A nanobody against a GntR-type helix-turn-helix protein

The target was an HTH gntR-type domain-containing protein from Bacillota, a member of a family of bacterial transcriptional regulators. Its sequence, which may represent only one domain of the protein, was: MFLIDVQSKTPIFEQLKKQILEFISIQVLSPNDKLPSVRSLASQLGVNPNTVAKAYQELETQGYIYTVKGKGCFISDNDTDAQIRLEKMKEFKDKVKEMKKYHIGKDGLYQTINEVYEEEYHD

The site brought together the target's amino terminus, one face of a nearby helix, the loop after that helix and part of the next helix. The binder was a nanobody of 116 residues, with the starting sequence: QLQLVESGGGLVQAGGSLRLSCTASGSTFLMGWFRQGPGKEREFVAYIRVDGGVTYYADSVKGRFTISRDNAKNTLYLQMNSLKSEDTAVYYCAAYISVEDTTPVWGKGTRVTVSS

A model of the two together, with the target as the first chain:
Amino acid sequence: MFLIDVQSKTPIFEQLKKQILEFISIQVLSPNDKLPSVRSLASQLGVNPNTVAKAYQELETQGYIYTVKGKGCFISDNDTDAQIRLEKMKEFKDKVKEMKKYHIGKDGLYQTINEVYEEEYHD
Amino acid sequence: QLQLVESGGGLVQAGGSLRLSCTASGSTFLMGWFRQGPGKEREFVAYIRVDGGVTYYADSVKGRFTISRDNAKNTLYLQMNSLKSEDTAVYYCAAYISVEDTTPVWGKGTRVTVSS
């Protein structure tokens, strides 16, 4: 289910965290789905349990998963898709501010946006 | 215990289409397709969540491949259009019984060859 590349420069815990977030965003993982335990997932993936624990801890701190004492970890039933969209819009806004610092005009930005939205798959 | 039976592989000309099938003998949470090309590692192709039918694709097949499922027949499909020589591989059905177990059950695979 999860695809871990041990040859990647990206840390394994970051790869796991990103894939869980992507599966939540596209609803492959649904609210209140029970995740594997830290030890079980570490065994299934052949990785250190501390790596999985770090990924779960970060996801829980950010509100994407929650813990029920004695029951395990579950996907949050908050609207995390909206949270992801808000985070992406914030990143875009920060990039636009950077472009303003270099005196890039808004007409150039509008043209770029139009080009991206008008791209075809077979160019 | 869970058994997966694939079919539909064969030889097809580049630009052509092919439909793969996989029948599961029991309940599943998530089903998918993987493929292994000559001299390559097995790679992800597509997933479908059984409940709700949500799909997820590898970038290399988006817009060309469609994963679907017939819940009544417990059968997974992969419609492959606009086939390229790089799509030549053994295609494996994968199934996951529950969210808690991320280890797939694999089918035996079905061979797809795309000629130029």

Residues are numbered sequentially along each chain, without an antibody numbering scheme. All structures and outcomes were computed rather than measured, each effect coming from a comparison of predicted interfaces. Every mutant was made from, and judged against, the best design so far, called the template.

In the starting complex, the target's Met1 lay among the binder's Phe29, Leu30, Tyr47, Tyr96 and Thr102. The binder's second complementarity-determining region (CDR2) faced the target from Glu22 to Asp33, while CDR3 reached Asp33, Lys34 and the helix carrying Leu41 and Gln44.

The L30V mutant, altered in CDR1, was predicted to bind worse than the starting design. Leucine had rested against the target's Met1 and Val28, whereas valine lost Met1 and only grazed Val28. Both side chains are hydrophobic, so the difference probably lay in reach, valine being shorter by a carbon. Leu30 was retained.

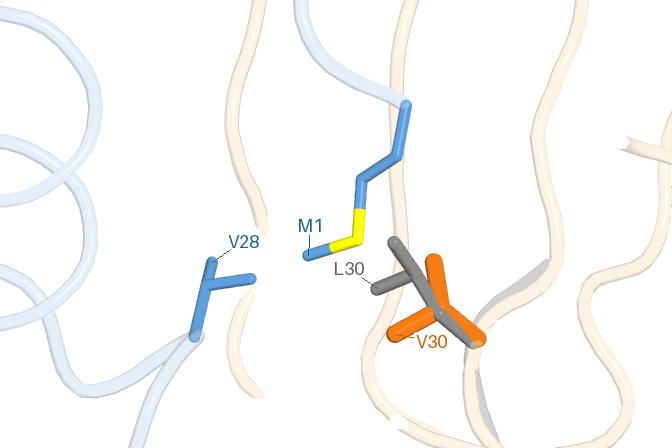
L30V beside the target's Met1 and Val28, with the old side chain in gray, the new one in orange and target residues in blue. The close-ups each come from a single predicted structure, whose polar contacts are dashed; some don't hold up in repeat predictions, and the text doesn't count them.

Y47V, at the start of CDR2, was expected to give a far weaker binder. Tyr47 had formed a hydrogen bond to the backbone of the target's Met1 and laid its ring against Met1 and Phe23. With valine, the nanobody could not be placed reliably on the target. A small aliphatic side chain presumably replaced neither the ring nor the hydroxyl, and the mutation was discarded.

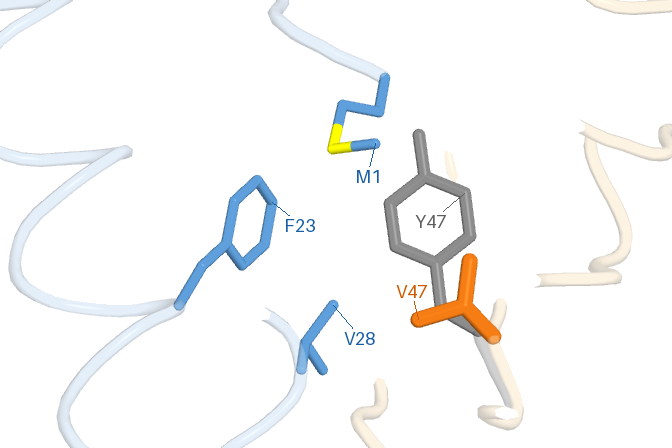
Y47V with the target's Met1, Phe23 and Val28.

With Y96W in CDR3, the nanobody was predicted to bind better. Tryptophan stayed against the target's Met1, although the tyrosine's hydrogen bond to that residue's backbone was lost. Further along the loop, Glu100 gained a backbone-to-backbone hydrogen bond with the target's Lys34. The binder's Thr102 gave up its packing and backbone bond with Met1, and instead touched the target's Pro36 and hydrogen-bonded to Ser40. In CDR1, Leu30 lost contact with the target's Val28. The benefit may have come from the broader ring, from the resettling of CDR3, or from both. This mutant became the template.

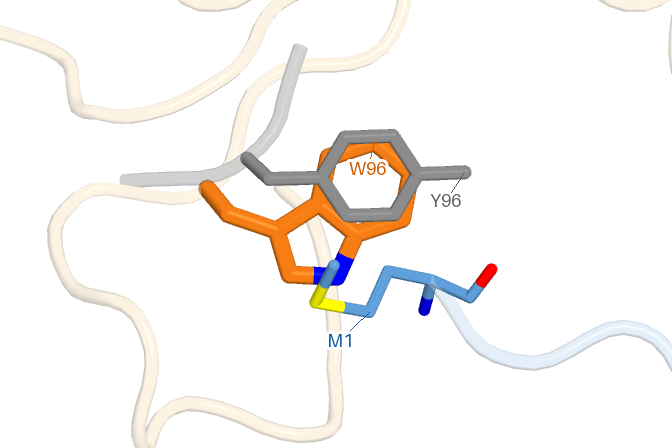
Y96W with the target's Met1.

Predicted binding was far worse after Y56S, at the other end of CDR2. Tyr56 had lain across Glu22, Phe23 and Ile26 on the target's helix and formed a hydrogen bond to Glu22. The serine mutant yielded no dependable model of the complex. Serine has a hydroxyl too, but was probably too short to deliver it to the same place or to cover the helix. The template kept its tyrosine.

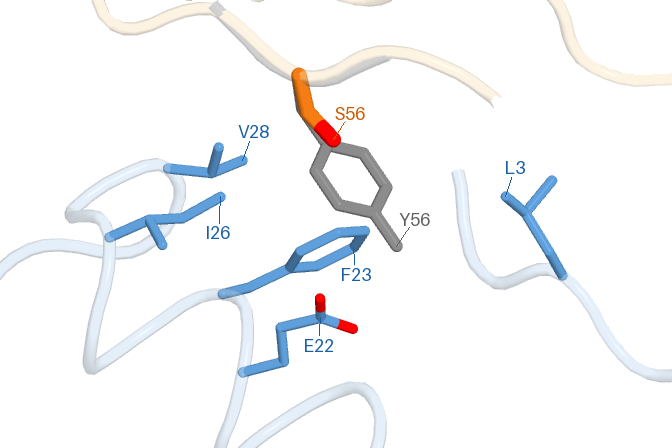
Y56S laid onto the template's pose, with the target's Glu22, Phe23 and Ile26.

The CDR3 mutant V99Q was expected to be a much weaker binder and was set aside. In the template, Val99 touched the target's Asp33 and Lys34. Glutamine might seem a natural neighbor for these charged residues, yet the mutant had no well-defined position on the target, and so no new contacts to explain the result. One possibility was that compactness mattered more here than polarity.

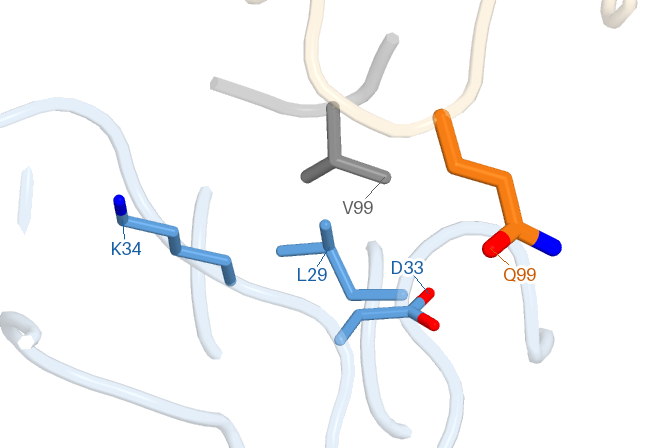
V99Q with the target's Leu29, Asp33 and Lys34.

Y56L gave a nanobody predicted to bind worse than the template. Leucine preserved the hydrophobic contacts with the target's Phe23 and Ile26 but no longer touched or bonded to Glu22. The contacts of CDR3 changed as well: Val99 met the target's Leu29, Thr102 returned from Pro36 and Ser40 to Met1, and Glu100 lost its backbone bond with Lys34. Leucine apparently did only part of the tyrosine's work, and it was not adopted.

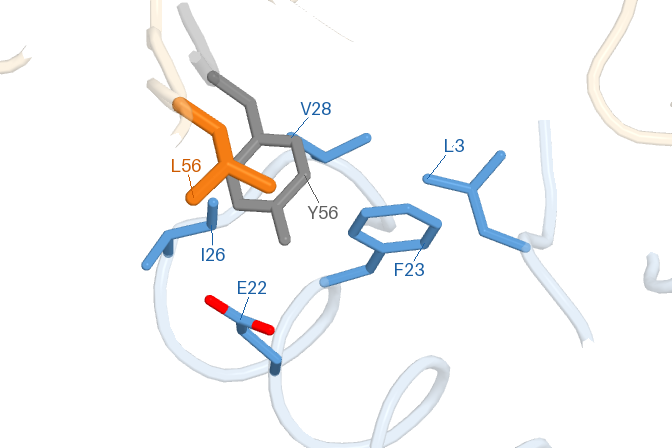
Y56L with the target's Glu22, Phe23 and Ile26.

The V99W mutant was expected to be a weaker binder. Where valine had touched only the target's Asp33 and Lys34, tryptophan left Lys34, kept Asp33 and spread over Met1, Phe2, Phe23, Val28 and Leu29. The binder's Thr102 also gained contacts with Met1 and Phe2, including a backbone bond to the former. In exchange, the binder's Phe29 came away from Met1, Arg49 stopped resting on Val28, and Glu100 lost its backbone bond with Lys34. The large ring seemed to have won its hydrophobic surface at the expense of more useful interactions, and the template was unchanged.

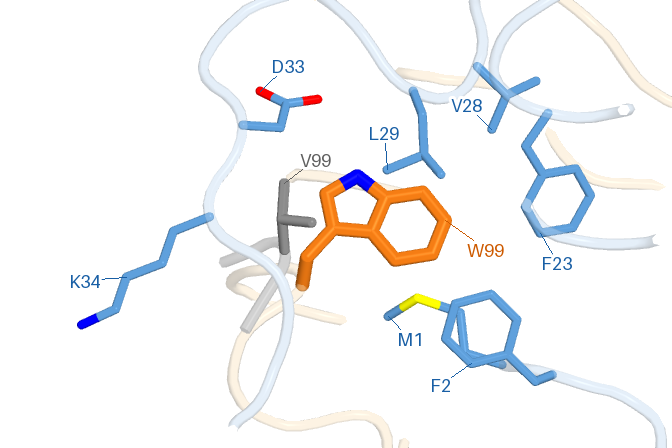
V99W with the target's Met1, Phe2, Phe23, Val28, Leu29, Asp33 and Lys34.

For V54W, in CDR2, the prediction was far worse binding. Valine had leaned on the target's Gln27, and tryptophan kept that contact while adding a hydrogen bond to the same residue. The contacts therefore did not account for the loss. Val54 stayed.

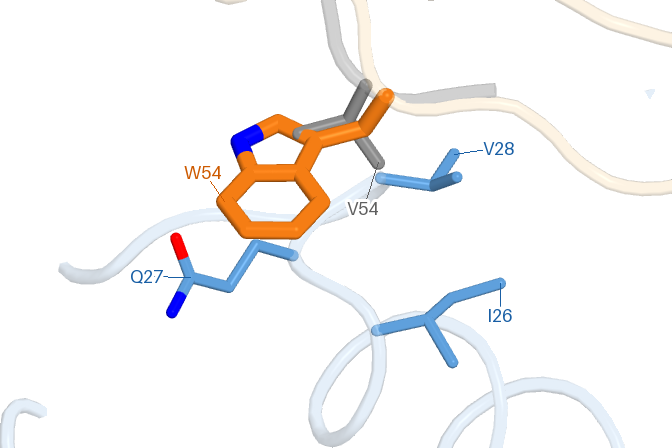
V54W with the target's Ile26, Gln27 and Val28.

F29I, in CDR1, was expected to make the nanobody a far weaker binder. The phenyl ring had lain against the target's Met1, but isoleucine found no lasting partner. The binder's Tyr47 also lost its packing against Met1, and the framework residues Phe34 and Phe44 parted from the target's Leu3. New contacts from the binder's Leu30, Val99 and Thr102, to Val28, Leu29 and Met1 respectively, did not compensate. Phe29, which was kept, appeared to help seat the target's whole amino terminus.

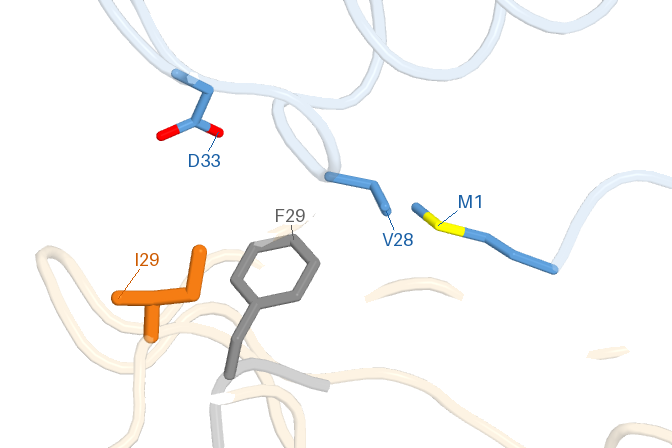
F29I with the target's Met1, Val28 and Asp33.

The Y56F mutant was predicted to bind worse and was not carried forward. Phenylalanine covered the target's Glu22, Phe23 and Ile26 as tyrosine had, and only the hydrogen bond to Glu22 disappeared. This comparison isolated the hydroxyl, a good donor to a carboxylate. Together with the serine and leucine mutants, it suggested that the position needed both a bulky body to cover the helix and a donor at its tip.

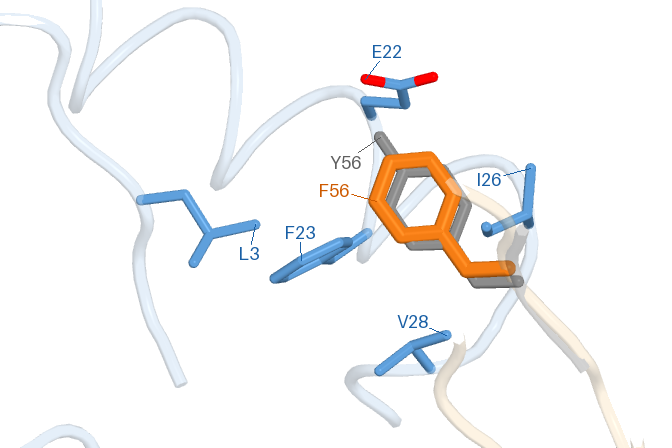
Y56F with the target's Glu22, Phe23 and Ile26.

G52N, in CDR2, was expected to produce a stronger binder. Glycine had made no persistent contact with the target, whereas asparagine formed a hydrogen bond to the backbone of the target's Gln27. Loops often leave backbone groups free for a short amide side chain to engage, and this added bond was the likely source of the gain. The mutant, now carrying Y96W and G52N, became the template.

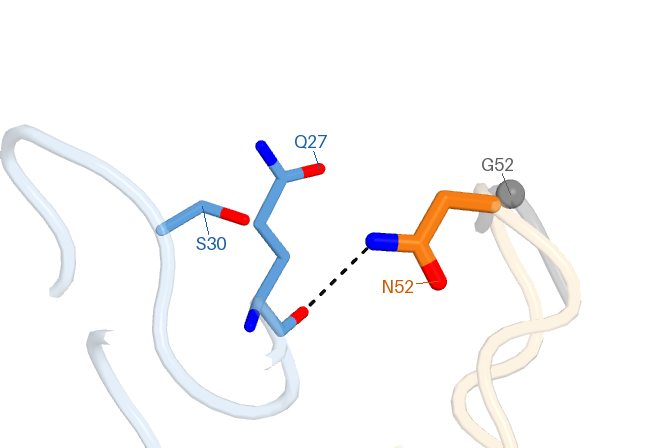
G52N with the target's Gln27 and Ser30.

With T102K in CDR3, binding was predicted to be far worse. Threonine had nestled among the target's Pro36, Ser40, Leu41 and Gln44, with a hydrogen bond to Ser40. Lysine exchanged all of this for a hydrogen bond to Ser43 and another, through its own backbone, to Gln44. The binder's Val99 gained the target's Leu29, but Phe34 lost Leu3 and Glu100 lost its backbone bond with Lys34. The long, charged chain probably could not fit where threonine had sat, and Thr102 was retained.

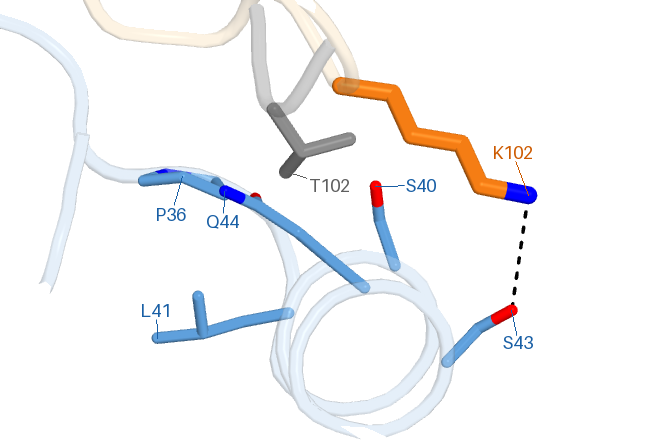
T102K with the target's Pro36, Ser40, Leu41, Ser43 and Gln44.

The CDR2 mutation R49Y left a nanobody expected to be a much weaker binder. Arg49 had touched the target's Val28, hydrogen-bonded to its backbone and to Ser30, and formed a salt bridge with Asp33. No trustworthy arrangement of the complex emerged with tyrosine. It lacks the positive charge and multiple donors of a guanidinium group, which probably explained the loss. The template kept Arg49.

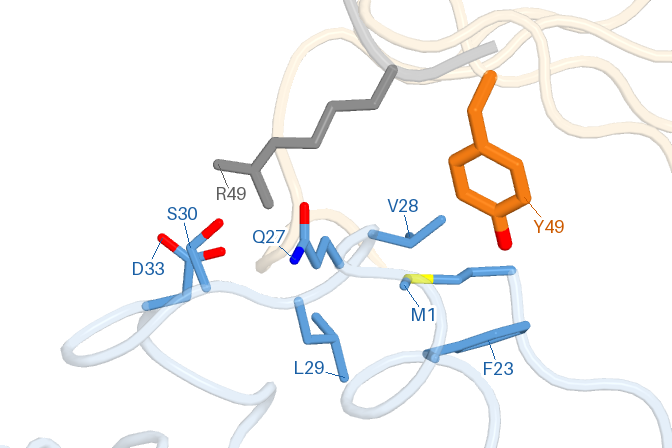
R49Y with target residues including Val28, Ser30 and Asp33.

The V99P mutant was predicted to bind better. In this template valine touched only the target's Asp33, and proline did the same, so the contacts offered no explanation. Proline restricts the backbone and may have steadied CDR3 in its bound shape while remaining compact, as glutamine and tryptophan were not. V99P joined the template.

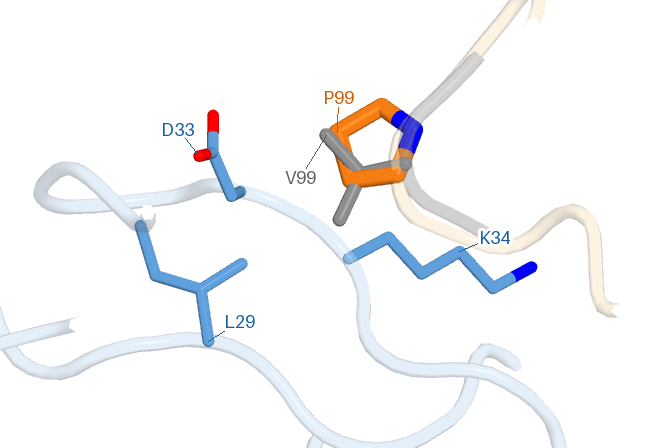
V99P with the target's Leu29, Asp33 and Lys34.

P99K, at the same position, made predicted binding far worse. Proline had rested on the target's Asp33, with which lysine could in principle have formed a salt bridge, but the mutant could not be positioned with any certainty. As with glutamine, a long, flexible side chain seemed unsuited to this part of the loop, and repulsion from the target's Lys34 may have added to the cost. Pro99 remained.

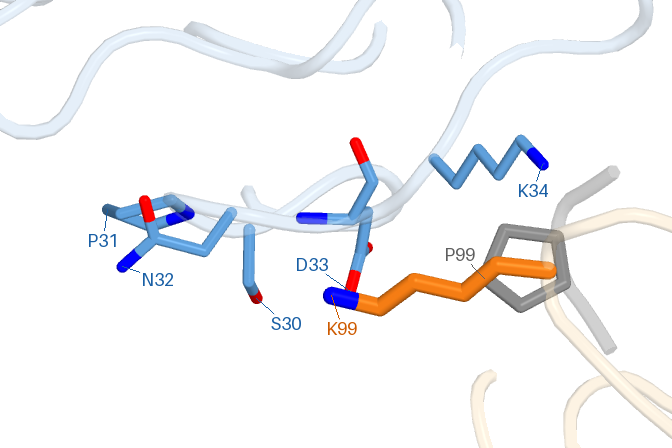
P99K laid onto the template's pose, with the target's Ser30 through Lys34.

E100W, in CDR3, was expected to yield a far weaker binder and was rejected. Glu100 had held the target's Lys34 through packing, a salt bridge and a backbone-to-backbone hydrogen bond. With tryptophan, the binding mode was left unresolved. The loss of the negative charge was a likely cause, although the added bulk may also have disturbed the backbone pairing.

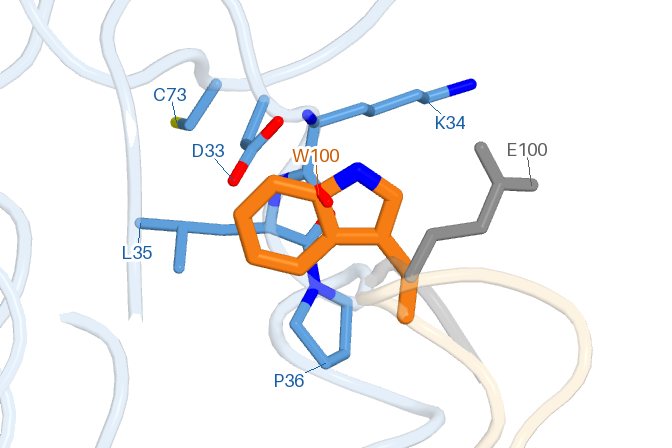
E100W laid onto the template's pose, with the target's Asp33, Lys34, Leu35 and Pro36.

The best design overall carried G52N, Y96W and V99P. Its interface was modelled with confidence, and it was predicted to bind far better than the starting nanobody. Its sequence was: QLQLVESGGGLVQAGGSLRLSCTASGSTFLMGWFRQGPGKEREFVAYIRVDNGVTYYADSVKGRFTISRDNAKNTLYLQMNSLKSEDTAVYYCAAWISPEDTTPVWGKGTRVTVSS

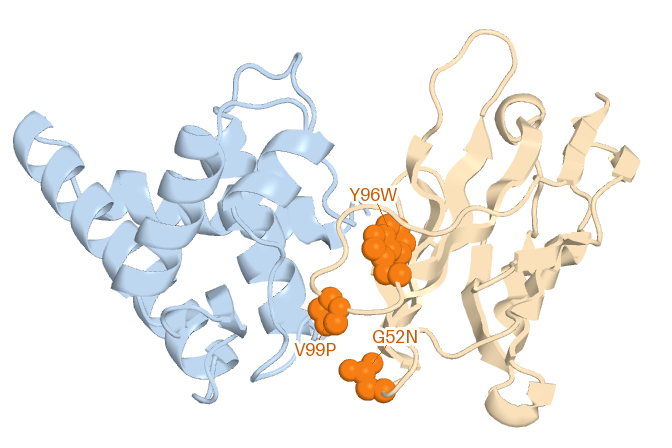
The final complex, with the target in pale blue, the binder in pale orange and the side chains of Asn52, Trp96 and Pro99 as orange spheres.

Taken together, the predictions favored a binder that enclosed the target's amino terminus in large hydrophobic side chains, most of them aromatic: Phe29, Leu30, Tyr47 and Trp96 around Met1, with Phe34 and Phe44 beside Leu3. On the target's helix at Glu22, Phe23 and Ile26, they favored tyrosine at binder position 56, apparently for both its ring and its hydroxyl. Along the target's loop they favored matched polar partners, with the binder's Asn52 at the backbone of Gln27, Arg49 at Val28, Ser30 and Asp33, and Glu100 at Lys34. Compact residues did best on either side of that glutamate, proline at 99 and threonine at 102.

The predictions disfavored smaller side chains at binder positions 29, 30, 47 and 56, aromatic replacements for the charges at 49 and 100, and long or bulky residues at 54, 99 and 102. Extra contacts alone were a poor guide, since tryptophan added them at both 54 and 99 and was predicted to bind worse in each place.